# Tuning a nanobody against ribosomal protein uL24

Let us begin with a lysine. It sat on a strand of our target, the bacterial large ribosomal subunit protein uL24, and in the starting model the acidic side chains of a nanobody gathered around it. The rest of the site was made of neighbouring strands and loops.

Here is the target: MQKKLHIKKGDTVVVIAGNSKGQKGRVLEVIRKTDRAIVEGVNMMKKHTKPNAEAPQGGIIEREAPVHISNLMLVDPKTGEATRVGKKLNDDGKLVRISKKTGEEIK

And here is the starting nanobody: QVQLQESGGGLVQPGGSLRLSCAASGFTSSITSMRWYRQAPGEEREFVAFIDFQLGITNYADSVKGRFTISRDNGKNTLYLQMNSLKPEDTAVYFCVAEDRGLRDSWGQGTQVTVSS

The predicted pose of the binder on its target:
Amino acid sequence: MQKKLHIKKGDTVVVIAGNSKGQKGRVLEVIRKTDRAIVEGVNMMKKHTKPNAEAPQGGIIEREAPVHISNLMLVDPKTGEATRVGKKLNDDGKLVRISKKTGEEIK
Amino acid sequence: QVQLQESGGGLVQPGGSLRLSCAASGFTSSITSMRWYRQAPGEEREFVAFIDFQLGITNYADSVKGRFTISRDNGKNTLYLQMNSLKPEDTAVYFCVAEDRGLRDSWGQGTQVTVSS
Repeated sequence: MQKKLHIKKGDTVVVIAGNSKGQKGRVLEVIRKTDRAIVEGVNMMKKHTKPNAEAPQGGIIEREAPVHISNLMLVDPKTGEATRVGKKLNDDGKLVRISKKTGEEIK
Repeated sequence: QVQLQESGGGLVQPGGSLRLSCAASGFTSSITSMRWYRQAPGEEREFVAFIDFQLGITNYADSVKGRFTISRDNGKNTLYLQMNSLKPEDTAVYFCVAEDRGLRDSWGQGTQVTVSS
């Protein structure tokens, strides 16, 4: 039922295209409906807040805006380089993610 | 464009220490991470150490953990590799590599480290 995405919550990723290219961070949330992810410290946007009970004068807050997963690559856990994700059977016969760059498992 | 120049290599006895330097020039404000690689004659290039300025993390190849320390002098745009307890198998040309915000790598020319047994 759920489609499998190459990015999971907790992964360290780098943005490979767009205005946020080169920014890195940990995935906070994956939004499967739109194939996007919230990445800590990445794609920071200013949100103008109208006056309300919590902020009577209003103001500007910054928060992470979603980034499409096609613009994200995992960071190789050993070398810190951007890498594509492969899959491999481990010694227990379970399918695990690996860095295509080094063959190291991505936990 | 970023240009890198390594220095500090040389001949050292087993158990000795060396400190490699990698001076960065050009558009150094765009650098997001830096690495050391090494290559011995007849062998493939080997990852040694990594420092990422955005993530604030470092990592090392298992073969050098506890002996080598990567660090940076922010004021001079210089990357260092402190190499302690050197072994003959550490003999190689050591390369400094910088990754910029555009995900482009810039490589230095390398510096020779020789550990004679």

Every structure and binding outcome we will discuss was estimated by computation, and none was measured. Numbering runs sequentially along each chain rather than following an antibody scheme.

That lysine was the target's K24. To one side lay the target's I16, K21 and G22, facing CDR3, and to the other its loop from P77 to E81, facing CDR1, CDR2 and the framework. Each mutation was made in the nanobody and compared with the best design so far, which I will call the reference.

## G102W

It seemed that G102W, placed in the reference, was unfavorable to predicted binding. This CDR3 glycine only grazed the target's K21, and with tryptophan the complex could not be modelled confidently. Perhaps the loop had no room for so large a ring.

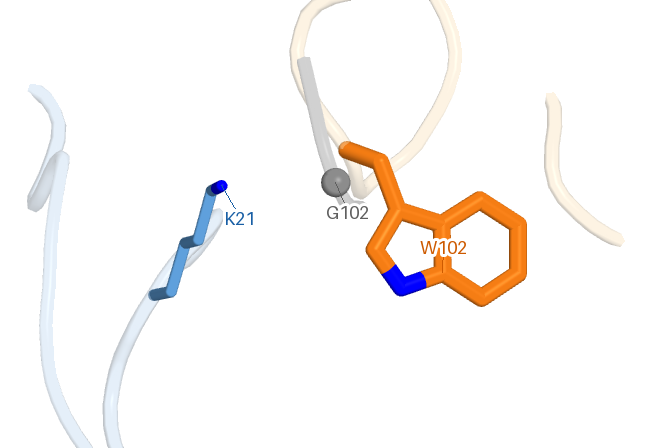
G102W beside the target's K21, with the old side chain gray, the new one orange and target residues blue. Only one of the repeated predictions is pictured each time, with dashes for its possible hydrogen bonds; the discussion ignores those that don't recur across predictions.

## Q54E

Q54E undermined the predicted interaction. In CDR2, the glutamine had hydrogen bonded to the target's backbone at G22 and K24, whereas the variant found no reliable placement. Glutamate has nearly the same shape but cannot donate a hydrogen bond, which may be what that backbone needed.

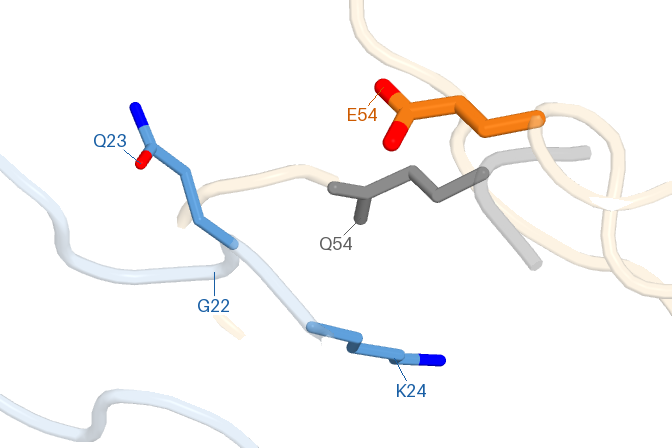
Q54E, overlaid on the earlier pose, near the target's G22, Q23 and K24.

## G102L

Against the reference, G102L likely lost on computed binding. The glycine's light touch on the target's K21 gave way to an uncertain complex. Leucine is smaller than tryptophan, so the trouble apparently went beyond very large rings.

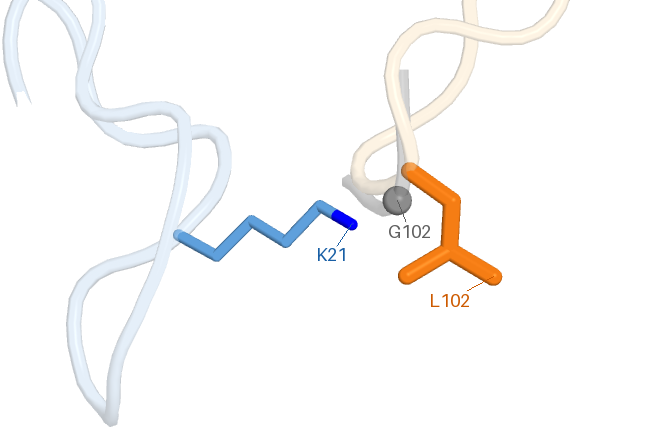
G102L near the target's K21.

## L55I

Under L55I, the predicted affinity moved downward. This CDR2 leucine had rested against the target's T12 and K24, and its isomer gave no dependable pose. Isoleucine is similarly hydrophobic but branches closer to the backbone, so I would suspect shape.

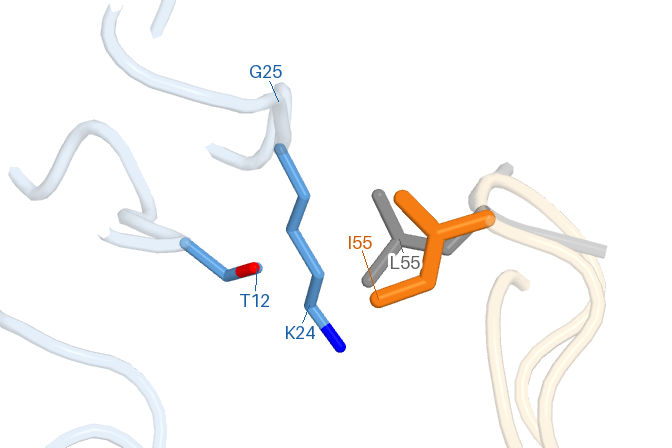
L55I with the target's T12, K24 and G25.

## G102H

Histidine at 102 also appeared unfavorable to binding in the model. Where glycine had skimmed the target's K21, this variant could not be positioned with confidence. Making the side chain polar was evidently not enough.

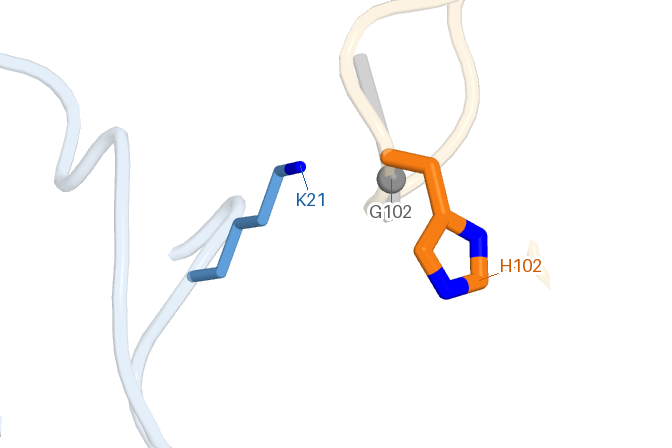
G102H next to the target's K21.

## D52E

Due to D52E, the modelled interaction was weakened. The CDR2 aspartate had formed a salt bridge with the target's K24, and with glutamate the binding arrangement became uncertain. The charge was unchanged, which suggests that an extra methylene put the carboxylate in the wrong place.

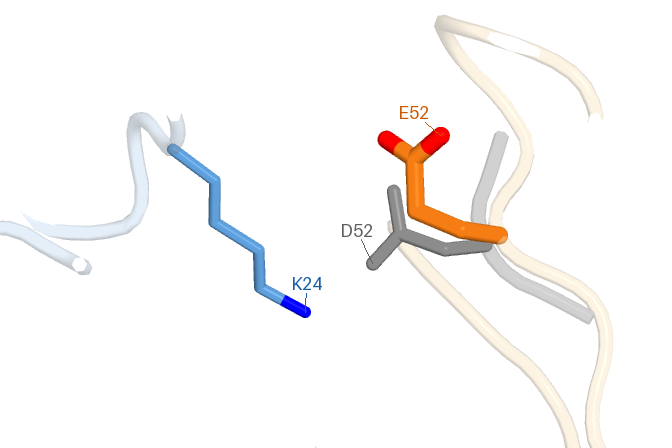
D52E, superimposed on the earlier pose, with the target's K24.

## D105N

D105N likely won on predicted binding, and it became the reference. The CDR3 aspartate had sat near the target's E81, negative charge against negative charge. Asparagine made no lasting contact with the target, so the benefit probably came from removing a repulsion.

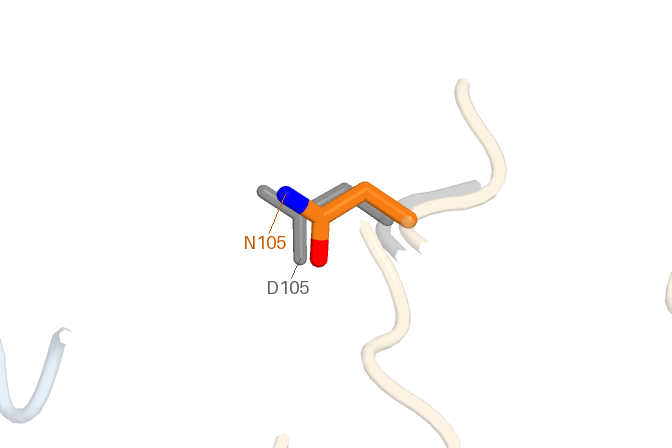
D105N, with no target residue near enough to be drawn.

## L55F

Under L55F, the expected affinity fell sharply. Leucine's packing against the target's T12 and K24 gave way to a complex with no trustworthy pose. Together with isoleucine, this suggested a snug spot that tolerated neither different branching nor an aromatic ring.

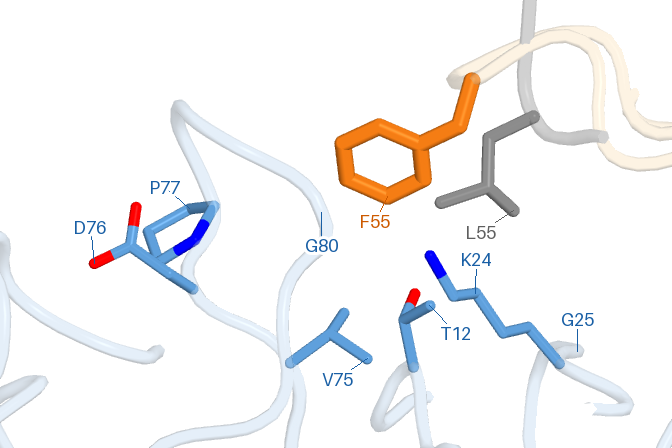
L55F among the target's T12, K24, G25, V75 and P77.

## Q54D

It seemed that Q54D was unfavorable to computed binding. Glutamine's hydrogen bonds to the target's backbone at G22 and K24 disappeared, and the shorter aspartate merely brushed G22. Both acids had now fared worse here, consistent with a need for the amide's hydrogen bond donor.

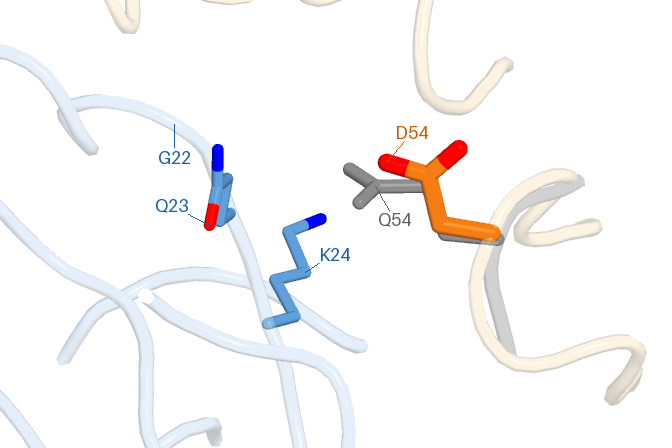
Q54D facing the target's G22, Q23 and K24.

## R35Y

R35Y severely undermined the predicted interaction. This CDR1 arginine lay close to the like charge of the target's K24, but it also hydrogen bonded to the backbone of T79 and G80 and leaned on E81. With tyrosine, no convincing pose emerged. Presumably a rigid, neutral ring could not replace a flexible, positive donor beside that loop.

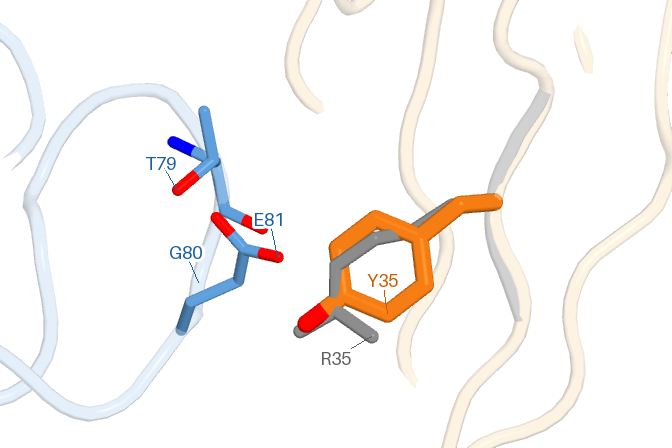
R35Y, laid onto the earlier pose, by the target's T79, G80 and E81.

## R101F

Against the reference, R101F likely came out ahead on modelled binding, and it was carried forward alongside D105N. In the reference, this CDR3 arginine hardly reached the target's K21 and G22. Phenylalanine packed against G22 and made a backbone-to-backbone hydrogen bond with it, a bond arginine had also made in the starting design.

Elsewhere, the nanobody's Q54 gained packing on the target's Q23 and K24, while its N59 lost a hydrogen bond to the backbone of K78. A glycine leaves its backbone exposed, and a flat, neutral ring plausibly suited that surface better than a positive charge between lysines.

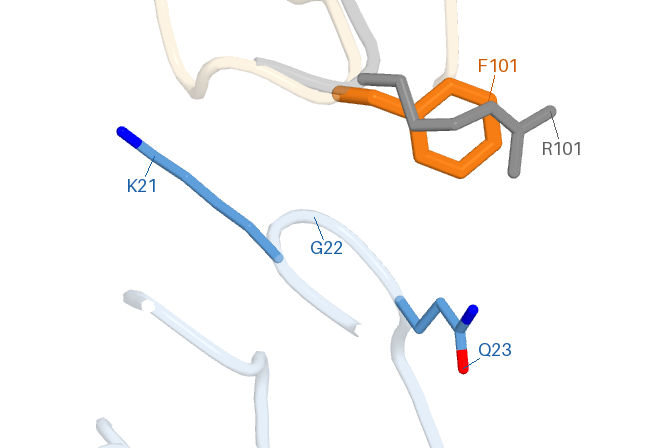
R101F alongside the target's K21, G22 and Q23.

## L103G

Under L103G, the predicted affinity dropped steeply. The CDR3 leucine had packed against the target's I16 and K21, and without it the nanobody could not be placed reliably. Glycine removes a hydrophobic contact and loosens a loop, and either could have mattered.

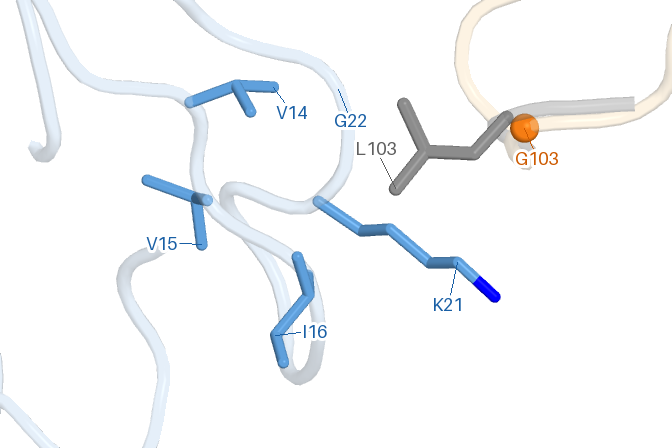
L103G, overlaid on the earlier pose, near the target's I16, K21 and G22.

## F50L

F50L appeared favorable to predicted binding, and it joined the reference. The CDR2 phenylalanine had covered the target's K78, T79 and G80, whereas leucine touched only T79.

Why would less contact help? Look at the nanobody's R35. It gave up its hydrogen bonds to the backbone of T79 and G80, but it no longer sat near the positive K24, and it formed a salt bridge with E81. The nanobody's N59 also regained its bond to the K78 backbone. My reading is that the smaller side chain let its neighbours settle better.

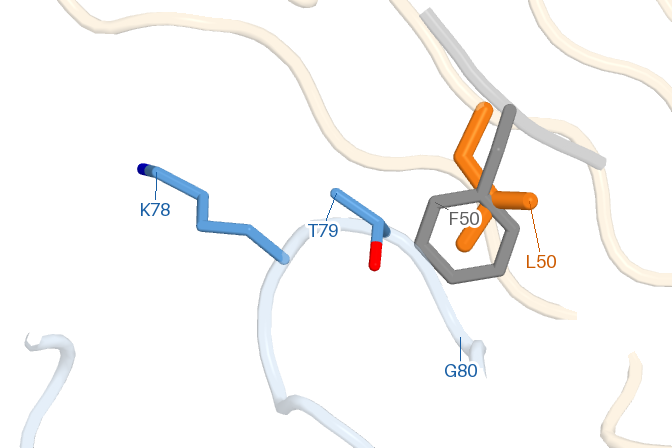
F50L against the target's K78, T79 and G80.

## G102E

With G102E, the computed interaction was essentially undisturbed, so the reference kept its glycine. Glutamate turned a glancing contact with the target's K21 into a salt bridge. That attraction may have just offset the cost of replacing glycine, which tryptophan, leucine and histidine had paid uncompensated in an earlier reference.

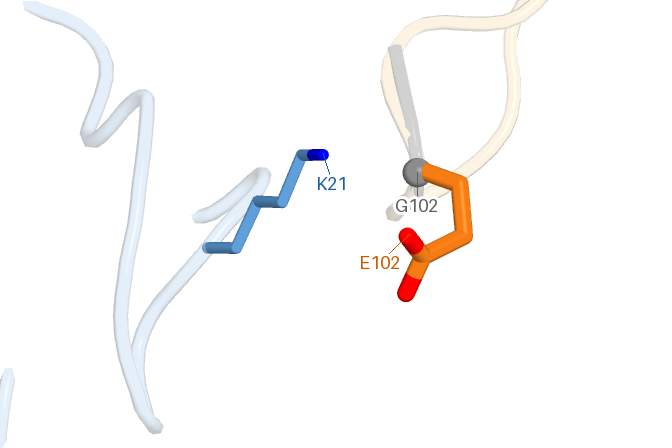
G102E with the target's K21.

## F101R

Against the reference, going back with F101R likely lost on predicted binding. The packing and backbone hydrogen bond at the target's G22 vanished, leaving arginine in faint contact with K21 and G22. The nanobody's E99 gained a salt bridge with K24, but that apparently did not compensate, and phenylalanine stayed.

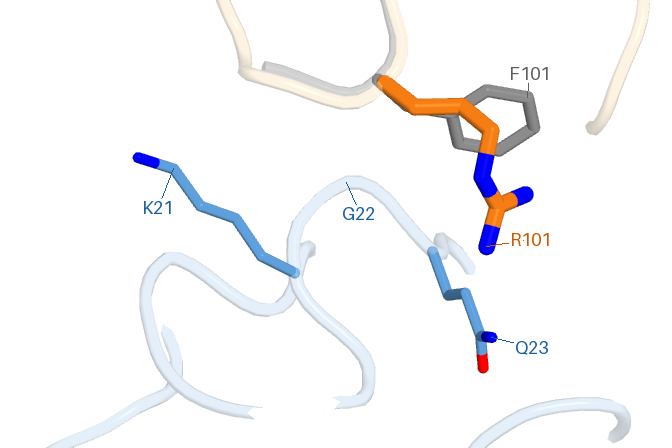
F101R near the target's K21, G22 and Q23.

## S33R

Under S33R, the modelled affinity moved far downward. The CDR1 serine had only just touched the target's K24, and the arginine variant had no well-defined pose. A long, positive side chain probably both crowded the interface and repelled that lysine.

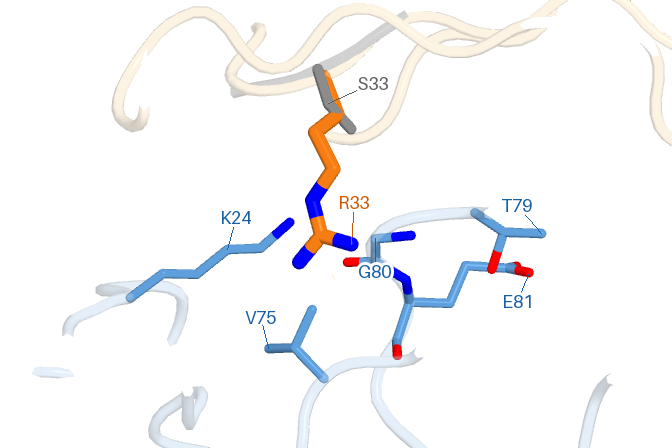
S33R, superimposed on the earlier pose, with the target's K24, V75, T79, G80 and E81.

## The resulting design

The best design carried D105N, R101F and F50L. Its interface was modelled with confidence, and it was predicted to bind far better than the starting nanobody.

Here is its sequence: QVQLQESGGGLVQPGGSLRLSCAASGFTSSITSMRWYRQAPGEEREFVALIDFQLGITNYADSVKGRFTISRDNGKNTLYLQMNSLKPEDTAVYFCVAEDFGLRNSWGQGTQVTVSS

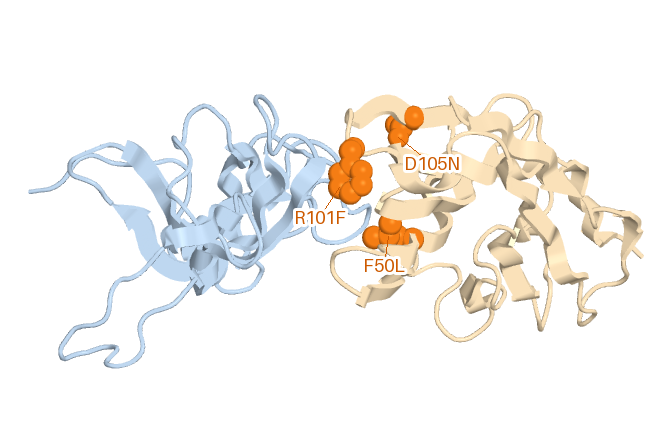
The whole final complex, with the target pale blue, the nanobody pale orange and the changed side chains as orange spheres.

## What this target wants from a binder

Let us return to the target's K24. Around it, the predictions favored a short acid at nanobody position 52, glutamine at 54 to bond with the backbone, and leucine at 55 for packing. Toward the target's I16, K21 and G22, they favored phenylalanine at 101 and leucine at 103, with glycine or glutamate between them.

Along the target's loop from P77 to E81, they favored arginine at 35, leucine over phenylalanine at 50, and a neutral amide at 105. The nanobody's Y37 and N59 supplied hydrogen bonds there, F47 supplied packing and D62 paired with the target's K78, although none of these was varied.

The predictions argued against arginine at 33 or 101, acids at 54 or 105, tyrosine at 35, glycine at 103 and bulky neutral residues at 102. They also warned that conservative swaps, such as glutamate at 52 or isoleucine at 55, could be costly where the chemistry matched but the shape did not.